Nanobody variants against a MerR family regulator

The target, a MerR family HTH transcriptional regulator from Entomoplasmatales: MKKLYLKDISKEIDLPEYVLRFYDKKGLIPFMNRDENNYRYIYYDKVSWLKTISCLKKAGMPLKEIKKYVDLALVGEQTFEERLKIILKQEKETLKQIEVLKEQLEFIQYKKEFYNKKSK

The starting binder, a 120-residue nanobody: QVQLVESGGGLVQPGGSLRLSCAASGFTFSDFFMTWVRQAPGKGPEWIAVILNNGYTVRTDSTKGRFTISRDNAKNTLYLQMTSLKPEDTALYYCAKQKTFDFSATIDYRGPGTQVTVSS

Predicted complex (target, then binder):
């Protein structure tokens, strides 16, 4: 099984090494391993898991919810319903963020029109 | 060939303790996540706990912390320490080797199981 160390992982998922260390310290990467020299690594087949964790973090999911989601995924298919509930909750939160961004865009468009009139 | 053989089951009084063992062969035990699952008569399978190759564990809430999964990679053996046993814990307990893909773990191979009966 191919081992990926932090440098390799950073390239693979386009995240700085310090972010990966932060995720690990927060317990988001339970499958992180240490070699005999205490260097962090994962097996290559876990890259997709890290990509998912990163996406959930970027979507604004709270750390405790991400931990819960990852633990449930480690259990397998028997937790699909529980994991779906978490994703549906996040979908609702993401839709709220879209509405906020739409309101912000309306303000920016108003200012754009204001200045276009001044420049005539 | 992959083999998983459970032992340590039997008849025990309520409040008692048992230690289940699962001897693994035919694969590199230390590379795989392992799980304990139980199946009571007339019910579907119920996951109990998962242990990663690095020792991280996930336990079901339903057993209220009474069951502890562990592994000895040098001996290719998985364990389940059960305490404060109750009649509702009566089930066939089996260990399983997991495989992972696209953010889910799946049982790859399971043992025949060991019967645990809790009765006064």
């Amino acid at each position: 099984m191919k081992k990926l160390y932090l440098k390799d992982i950073s390239k693979e998922i386009d995240l700085p090494e310090y972010v990966l260390r932060f995720y690990d310290k927060k317990g988001l990467i339970p499958f992180m391993n240490r070699d005999e020299n205490n260097y962090r690594y994962i097996y290559y087949d876990k890259v997709s898991w890290l990509k998912t964790i990163s996406c959930l973090k970027k979507a604004g999911m709270p750390l405790k919810e991400i931990k819960k989601y990852v633990d449930l995924a480690l259990v397998g298919e028997q937790t699909f319903e529980e994991r779906l509930k978490i994703i549906l909750k996040q979908e609702k939160e993401t839709l709220k963020q879209i509405e906020v961004l739409k309101e912000q865009l309306e303000f920016i468009q108003y200012k754009k029109e204001f200045y276009n009139k001044k420049s005539k | 060939q992959v083999q998983l053989v459970e032992s340590g089951g039997g008849l025990v009084q309520p409040g008692g303790s048992l230690r289940l063992s699962c001897a693994a062969s035919g694969f590199t035990f230390s590379d795989f996540f392992m799980t304990w699952v139980r199946q009571a008569p007339g019910k579907g399978p119920e996951w109990i706990a998962v242990i990663l190759n690095n020792g991280y564990t996930v336990r079901t809430d339903s057993t209220k912390g009474r069951f502890t999964i562990s592994r000895d990679n040098a001996k290719n053996t998985l364990y389940l320490q059960m305490t404060s046993l109750k009649p509702e814990d009566t089930a066939l307990y089996y260990c399983a080797k997991q495989k992972t893909f696209d953010f889910s773990a799946t049982i790859d191979y399971r043992g025949p199981g060991t019967q645990v009966t809790v009765s006064s």

The site spans the target's helical residues K46, W49, T52, Y69 to V75 and R83, along with its loops around P30 and E77. Numbering is sequential along each chain, with no antibody scheme. Every structure and binding outcome here is computed rather than measured. Each mutant is made from the incumbent, the best binder so far, and compared with it.

Binder S104, in CDR3, grazes target W49, A73 and F80. Is S104T good or bad for binding?

Result: Neither, by prediction, and it is not kept. Threonine adds a hydrogen bond to target R83, apparently too little to matter alone.

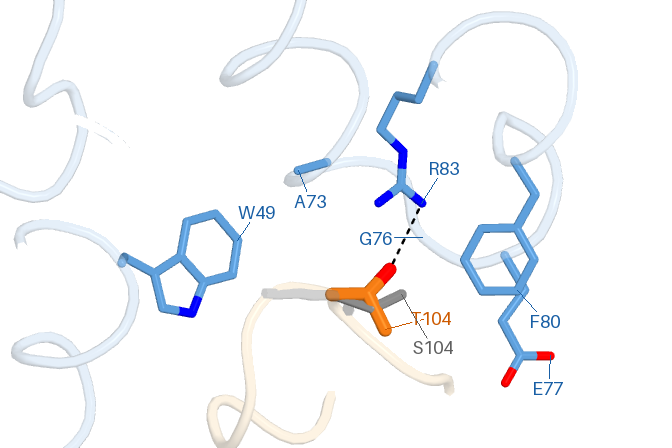
S104T near target W49, F80 and R83, with the old side chain gray, the new one orange and target residues blue. Dashes in these pictures mark polar contacts in a single prediction; the discussion ignores those that don't recur across predictions.

Binder N53, in CDR2, lightly contacts target N33 and Y43. Does N53D damage binding?

Result: It doesn't; predicted binding is stable, and the incumbent stays. Aspartate makes no lasting contact, but its similar size and polarity seem acceptable.

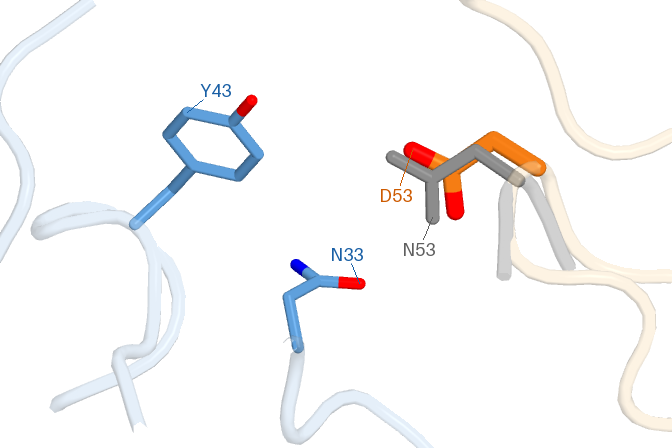
N53D beside target N33 and Y43.

Binder V50 rests on target V75, binder N54 hydrogen-bonds to the backbone of target P30 and M32, and binder T106 skims target E77. Do V50Y, N54W and T106W together tighten or loosen the modelled complex?

Result: They loosen it greatly, leaving no reliable pose. Three large rings may crowd the interface, though the blame cannot be divided among them.

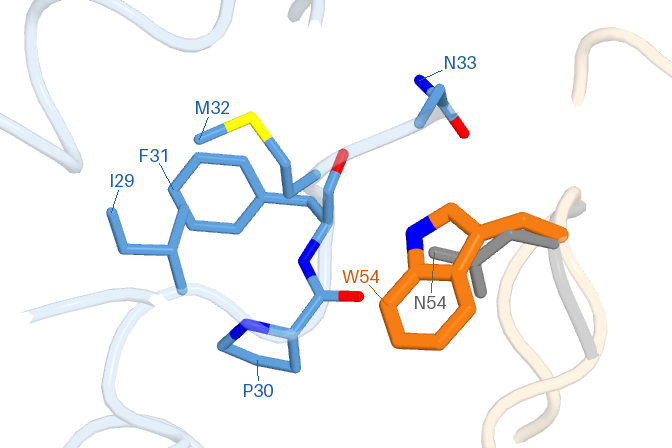
N54W overlaid on the incumbent's pose, near target P30, F31 and M32.

Binder T100 hydrogen-bonds to target K46 and lies against target W49, while binder N53 and S104 make only glancing contacts. Do N53L, T100R and S104N together help or harm?

Result: They harm predicted binding severely, and the nanobody's placement becomes uncertain. Arginine might be repelled by target K46, but this mutant does not isolate it.

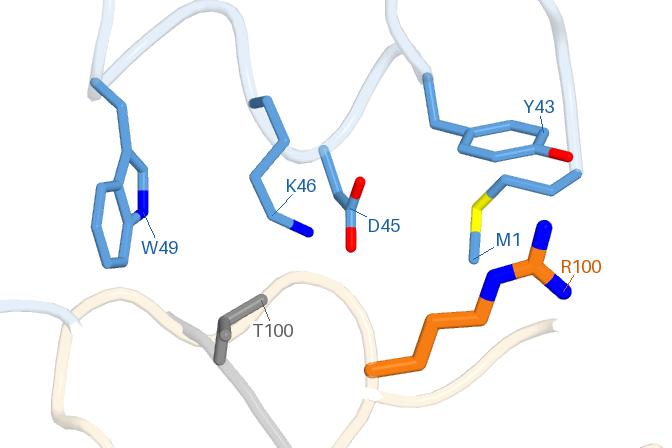
T100R overlaid on the incumbent's pose, near target D45, K46 and W49.

Binder V58, in CDR2, sits against target D71 and L74. Is V58Y good or bad for binding?

Result: Very bad in the model, which finds no dependable pose. Tyrosine is probably too large for the space valine fills against this helix.

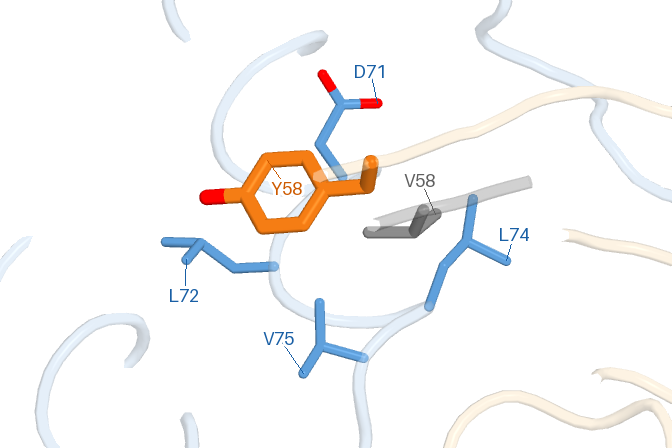
V58Y beside target D71, L74 and V75.

Binder F103 nestles among target W49, T52, Y69, V70 and A73, its backbone hydrogen-bonded to target R83. Binder D31 brushes target Y43, and binder T100 meets target K46 and W49. Do D31F, T100K and F103R together damage binding?

Result: They do; predicted binding suffers badly, with no trustworthy pose. Putting a charge into the ring's largely hydrophobic pocket is a plausible cause, though the other substitutions may contribute.

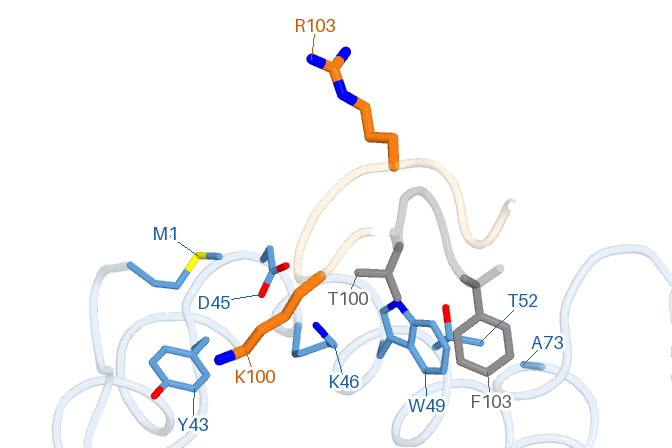
F103R and T100K overlaid on the incumbent's pose, near target K46, W49, T52 and A73.

Binder Y56, in CDR2, lies against target P30, D71 and L74 and hydrogen-bonds to that aspartate. Does Y56W tighten or loosen the modelled complex?

Result: It loosens it sharply, and no clear arrangement emerges. The larger indole probably cannot reproduce tyrosine's fit and hydrogen bond.

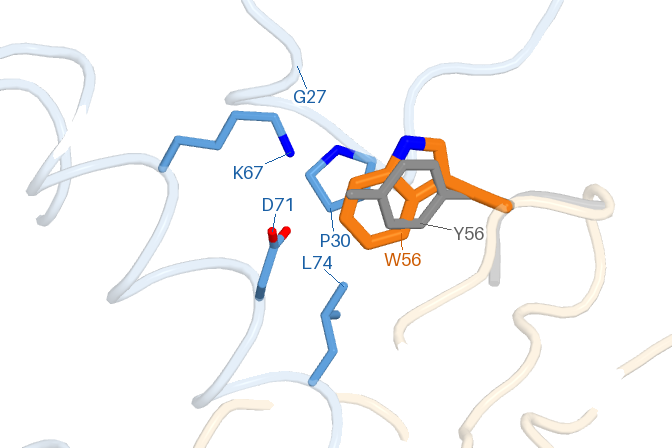
Y56W beside target P30, K67, D71 and L74.

Binder N53 has only its faint contacts with target N33 and Y43. Does N53L alone help or harm?

Result: It harms predicted binding greatly and leaves the pose uncertain, so it could account for the earlier triple mutant containing it. Such slight contacts don't explain the loss. Since aspartate is tolerated, CDR2 may need a small polar residue here to hold its shape.

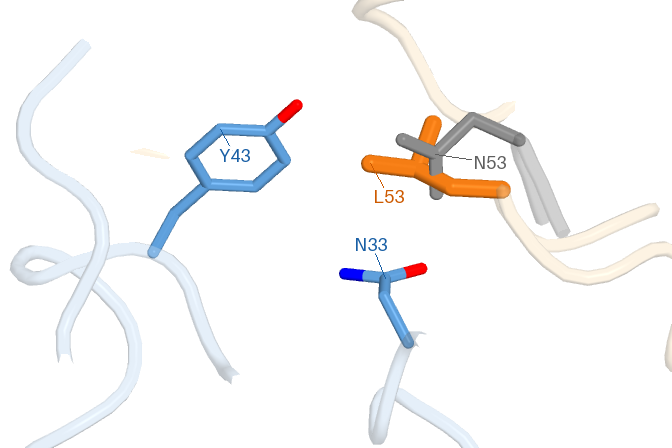
N53L overlaid on the incumbent's pose, near target N33 and Y43.

Binder Y56 offers a ring and a hydroxyl to target P30, D71 and L74. Is Y56S good or bad for binding?

Result: Bad by a wide margin, with no convincing predicted complex. Serine keeps a hydroxyl but is presumably too short to reach target D71 or cover the neighboring surface.

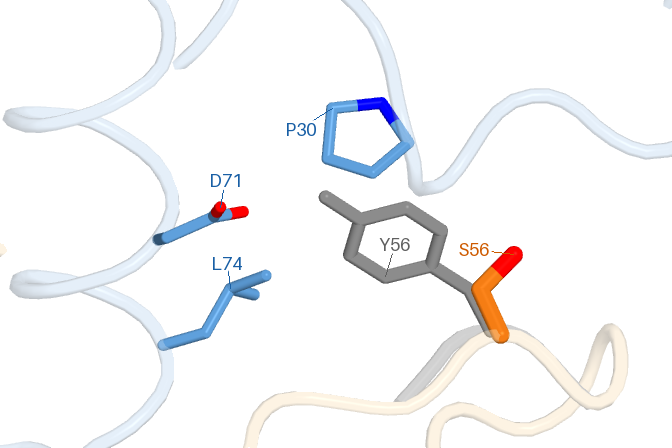
Y56S overlaid on the incumbent's pose, near target P30, D71 and L74.

Binder T106, in CDR3, just reaches target E77. Does T106N damage binding?

Result: It doesn't; computed binding holds steady, and the incumbent stays. Asparagine settles against target E77 while binder T100 loses its packing with target W49, perhaps an even trade.

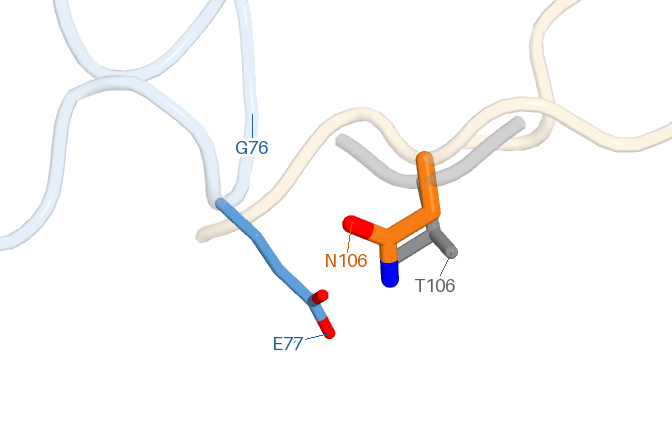
T106N beside target G76 and E77.

Binder Y56 hydrogen-bonds to target D71 while covering target P30 and L74. Does Y56F tighten or loosen the modelled complex?

Result: It loosens it drastically, with no reliable pose. Only the hydroxyl is removed, which suggests that its bond to target D71 is central.

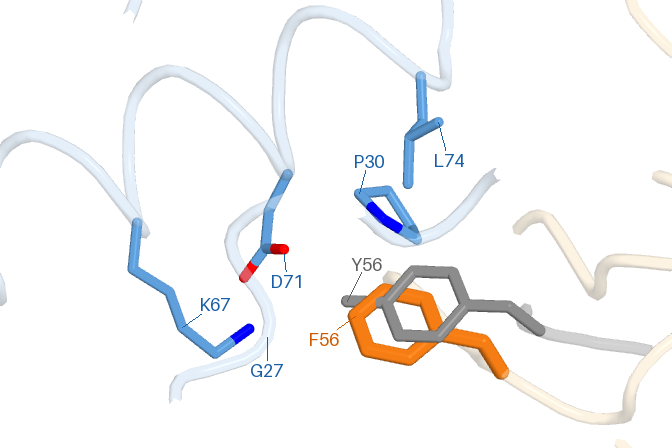
Y56F beside target P30, D71 and L74.

In CDR3, binder A105 rests on target L74, binder T100 engages target K46 and W49, and binder S104 grazes target W49, A73 and F80. Do T100V, S104K and A105I together help or harm?

Result: Neither, really, in the prediction, so the set is dropped. Isoleucine lies against target W49, L74 and G76 and forms a backbone-to-backbone hydrogen bond with target E77, while valine and lysine make only slight contacts. Binder F103 gains target S48 but loses target Y69 and A73, which may cancel any benefit.

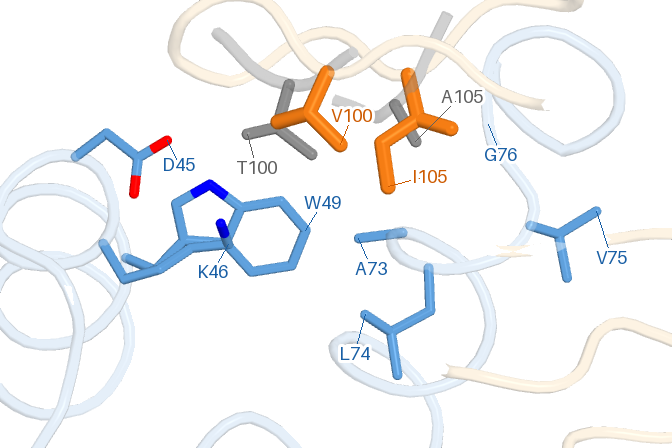
A105I and T100V near target D45, K46, W49, L74 and G76.

Binder D31, in CDR1, brushes target Y43, binder F101 skims target W49, and binder S104 lightly meets target W49, A73 and F80. Are D31E, F101K and S104T together good or bad for binding?

Result: Good; predicted binding improves, and this mutant becomes the incumbent. Glutamate lies against target M1 and Y43 and hydrogen-bonds to the former's backbone. Threonine fits against target G76, E77 and F80 and bonds to target R83, while lysine has no steady partner. Binder N53 gains a hydrogen bond to target N33, and binder Q98 loses its bond to target V75. Since S104T alone is neutral, the gain probably needs at least one of its companions, perhaps through glutamate's longer reach.

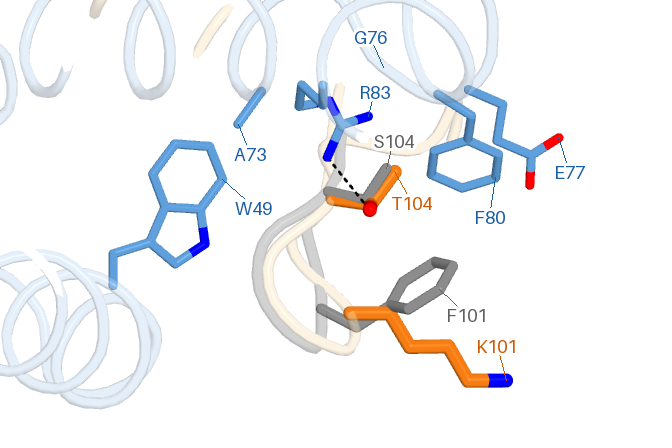
S104T and F101K near target W49, E77, F80 and R83.

Binder Q98, in CDR3, now hydrogen-bonds to the backbone of target L74. Does Q98L damage binding?

Result: It doesn't; predicted binding improves, and Q98L is carried forward. Leucine only grazes target L74, but the backbone of binder T100 gains a hydrogen bond to target W49. A nonpolar residue may suit these hydrophobic surroundings and let the loop settle better.

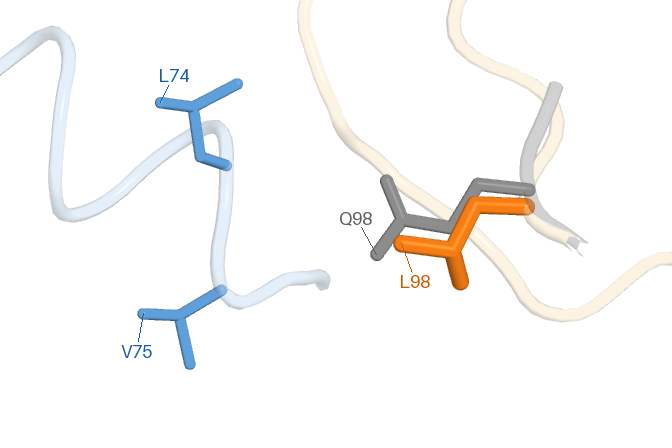
Q98L beside target L74 and V75.

Binder Y56 still spans target P30, D71 and L74, with its hydrogen bond intact. Does Y56E tighten or loosen the modelled complex?

Result: It loosens it severely, leaving the placement unresolved. Glutamate removes the ring and probably brings a negative charge close to that of target D71.

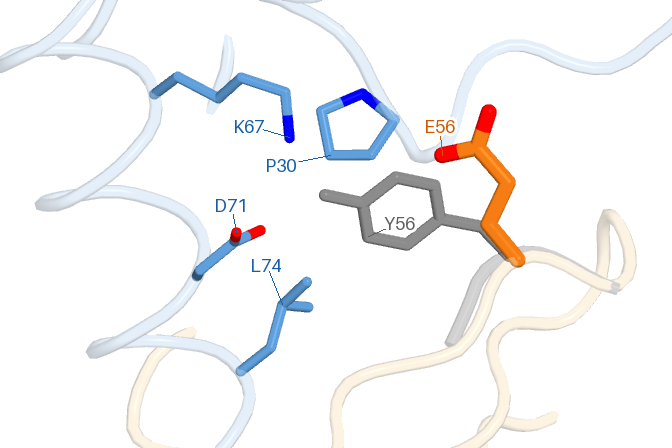
Y56E overlaid on the incumbent's pose, near target P30, K67, D71 and L74.

Binder N54, in CDR2, hydrogen-bonds to the backbone of target P30 and M32. Does N54I help or harm?

Result: It does great harm to predicted binding. The nanobody adopts a different pose, in which isoleucine has no steady contact. A hydrocarbon side chain cannot replace the amide's bonds, which likely anchor CDR2 to this target loop.

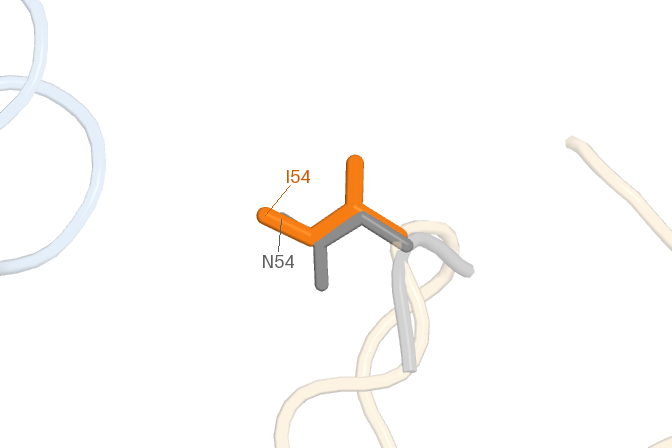
N54I, with the old binder overlaid on the mutant's pose.

Binder L98 lightly touches target L74. Is L98D good or bad for binding?

Result: Very bad, by prediction. Aspartate finds no stable partner, and binder T100 loses its packing with target K46 and its backbone bond to target W49. A charge is probably costly beside this hydrophobic patch, where neutral glutamine does better and leucine better still.

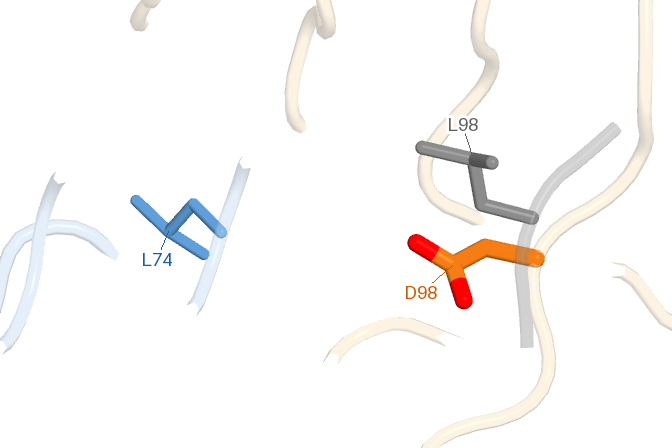
L98D beside target L74.

Binder F103 sits among target W49, T52, Y69 and A73, with a backbone hydrogen bond to target R83. Does F103I damage binding?

Result: It does; predicted binding suffers, and phenylalanine stays. Isoleucine meets target S48, W49 and T52 but gives up target Y69, A73 and R83. The pocket seems to need the ring's reach as well as its hydrophobicity.

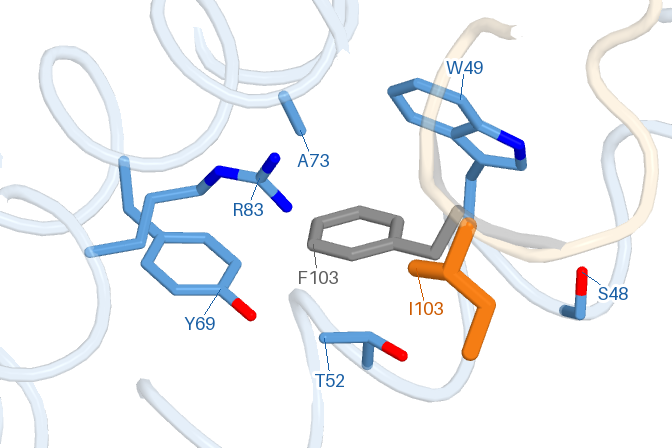
F103I among target S48, W49, T52, Y69, A73 and R83.

Binder T100 lies against target K46 and W49 and hydrogen-bonds to both, the latter through its own backbone. Does T100V tighten or loosen the modelled complex?

Result: It tightens it, and T100V joins the incumbent. Valine fits against target D45, K46 and W49 without those bonds, while binder F33, W47 and V50 gain contacts with target F31, G76 and V75, respectively. A methyl in place of the hydroxyl may better suit the tryptophan ring and lysine's hydrocarbon stem. The earlier neutral mutant containing T100V suggests that the benefit depends on its neighbors.

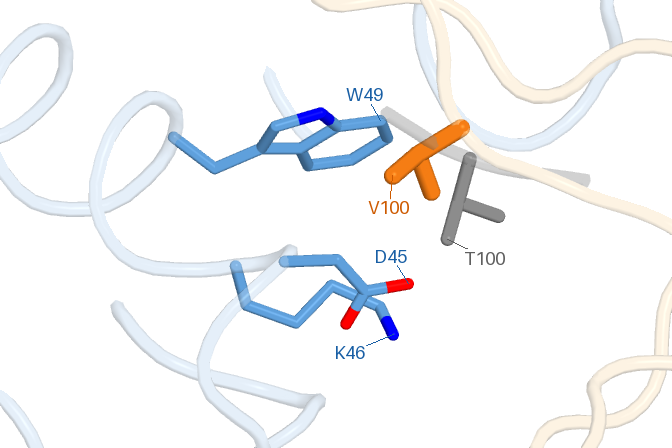
T100V beside target D45, K46 and W49.

The best design overall carries D31E, Q98L, T100V, F101K and S104T, and is predicted to bind far better than the start, with a confidently modelled interface: QVQLVESGGGLVQPGGSLRLSCAASGFTFSEFFMTWVRQAPGKGPEWIAVILNNGYTVRTDSTKGRFTISRDNAKNTLYLQMTSLKPEDTALYYCAKLKVKDFTATIDYRGPGTQVTVSS

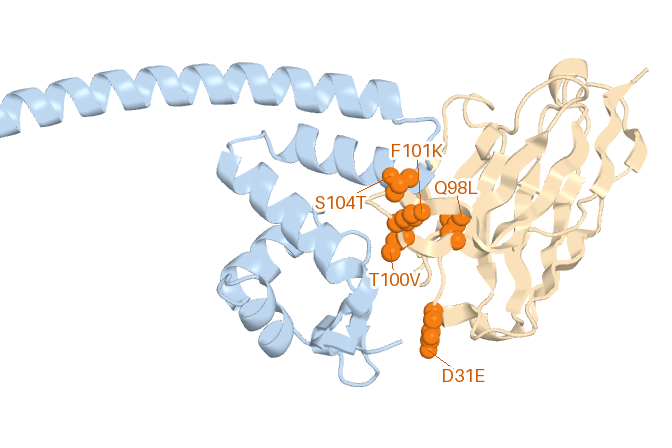
The whole final complex, with the target pale blue, the binder pale orange and side chains that differ from the start as orange spheres.

What does this target want from a binder? In CDR2, the predictions favor tyrosine at 56, with both ring and hydroxyl, against target P30, D71 and L74. They also favor asparagine at 54 for the target's loop backbone, a small polar residue at 53 and compact valine at 58. Binder F33, W47, V50 and L52 add hydrophobic contacts around target L74 and V75, though none is varied alone.

In CDR3, the predictions favor phenylalanine at 103 in the pocket by target W49 and Y69, with nonpolar leucine at 98 and valine at 100. Binder E31, K101 and T104 are favored as a set. The predictions argue against replacing binder Y56, putting hydrophobic residues at 53 or 54, adding a large ring at 58, placing a negative charge at 98 or removing the ring at 103.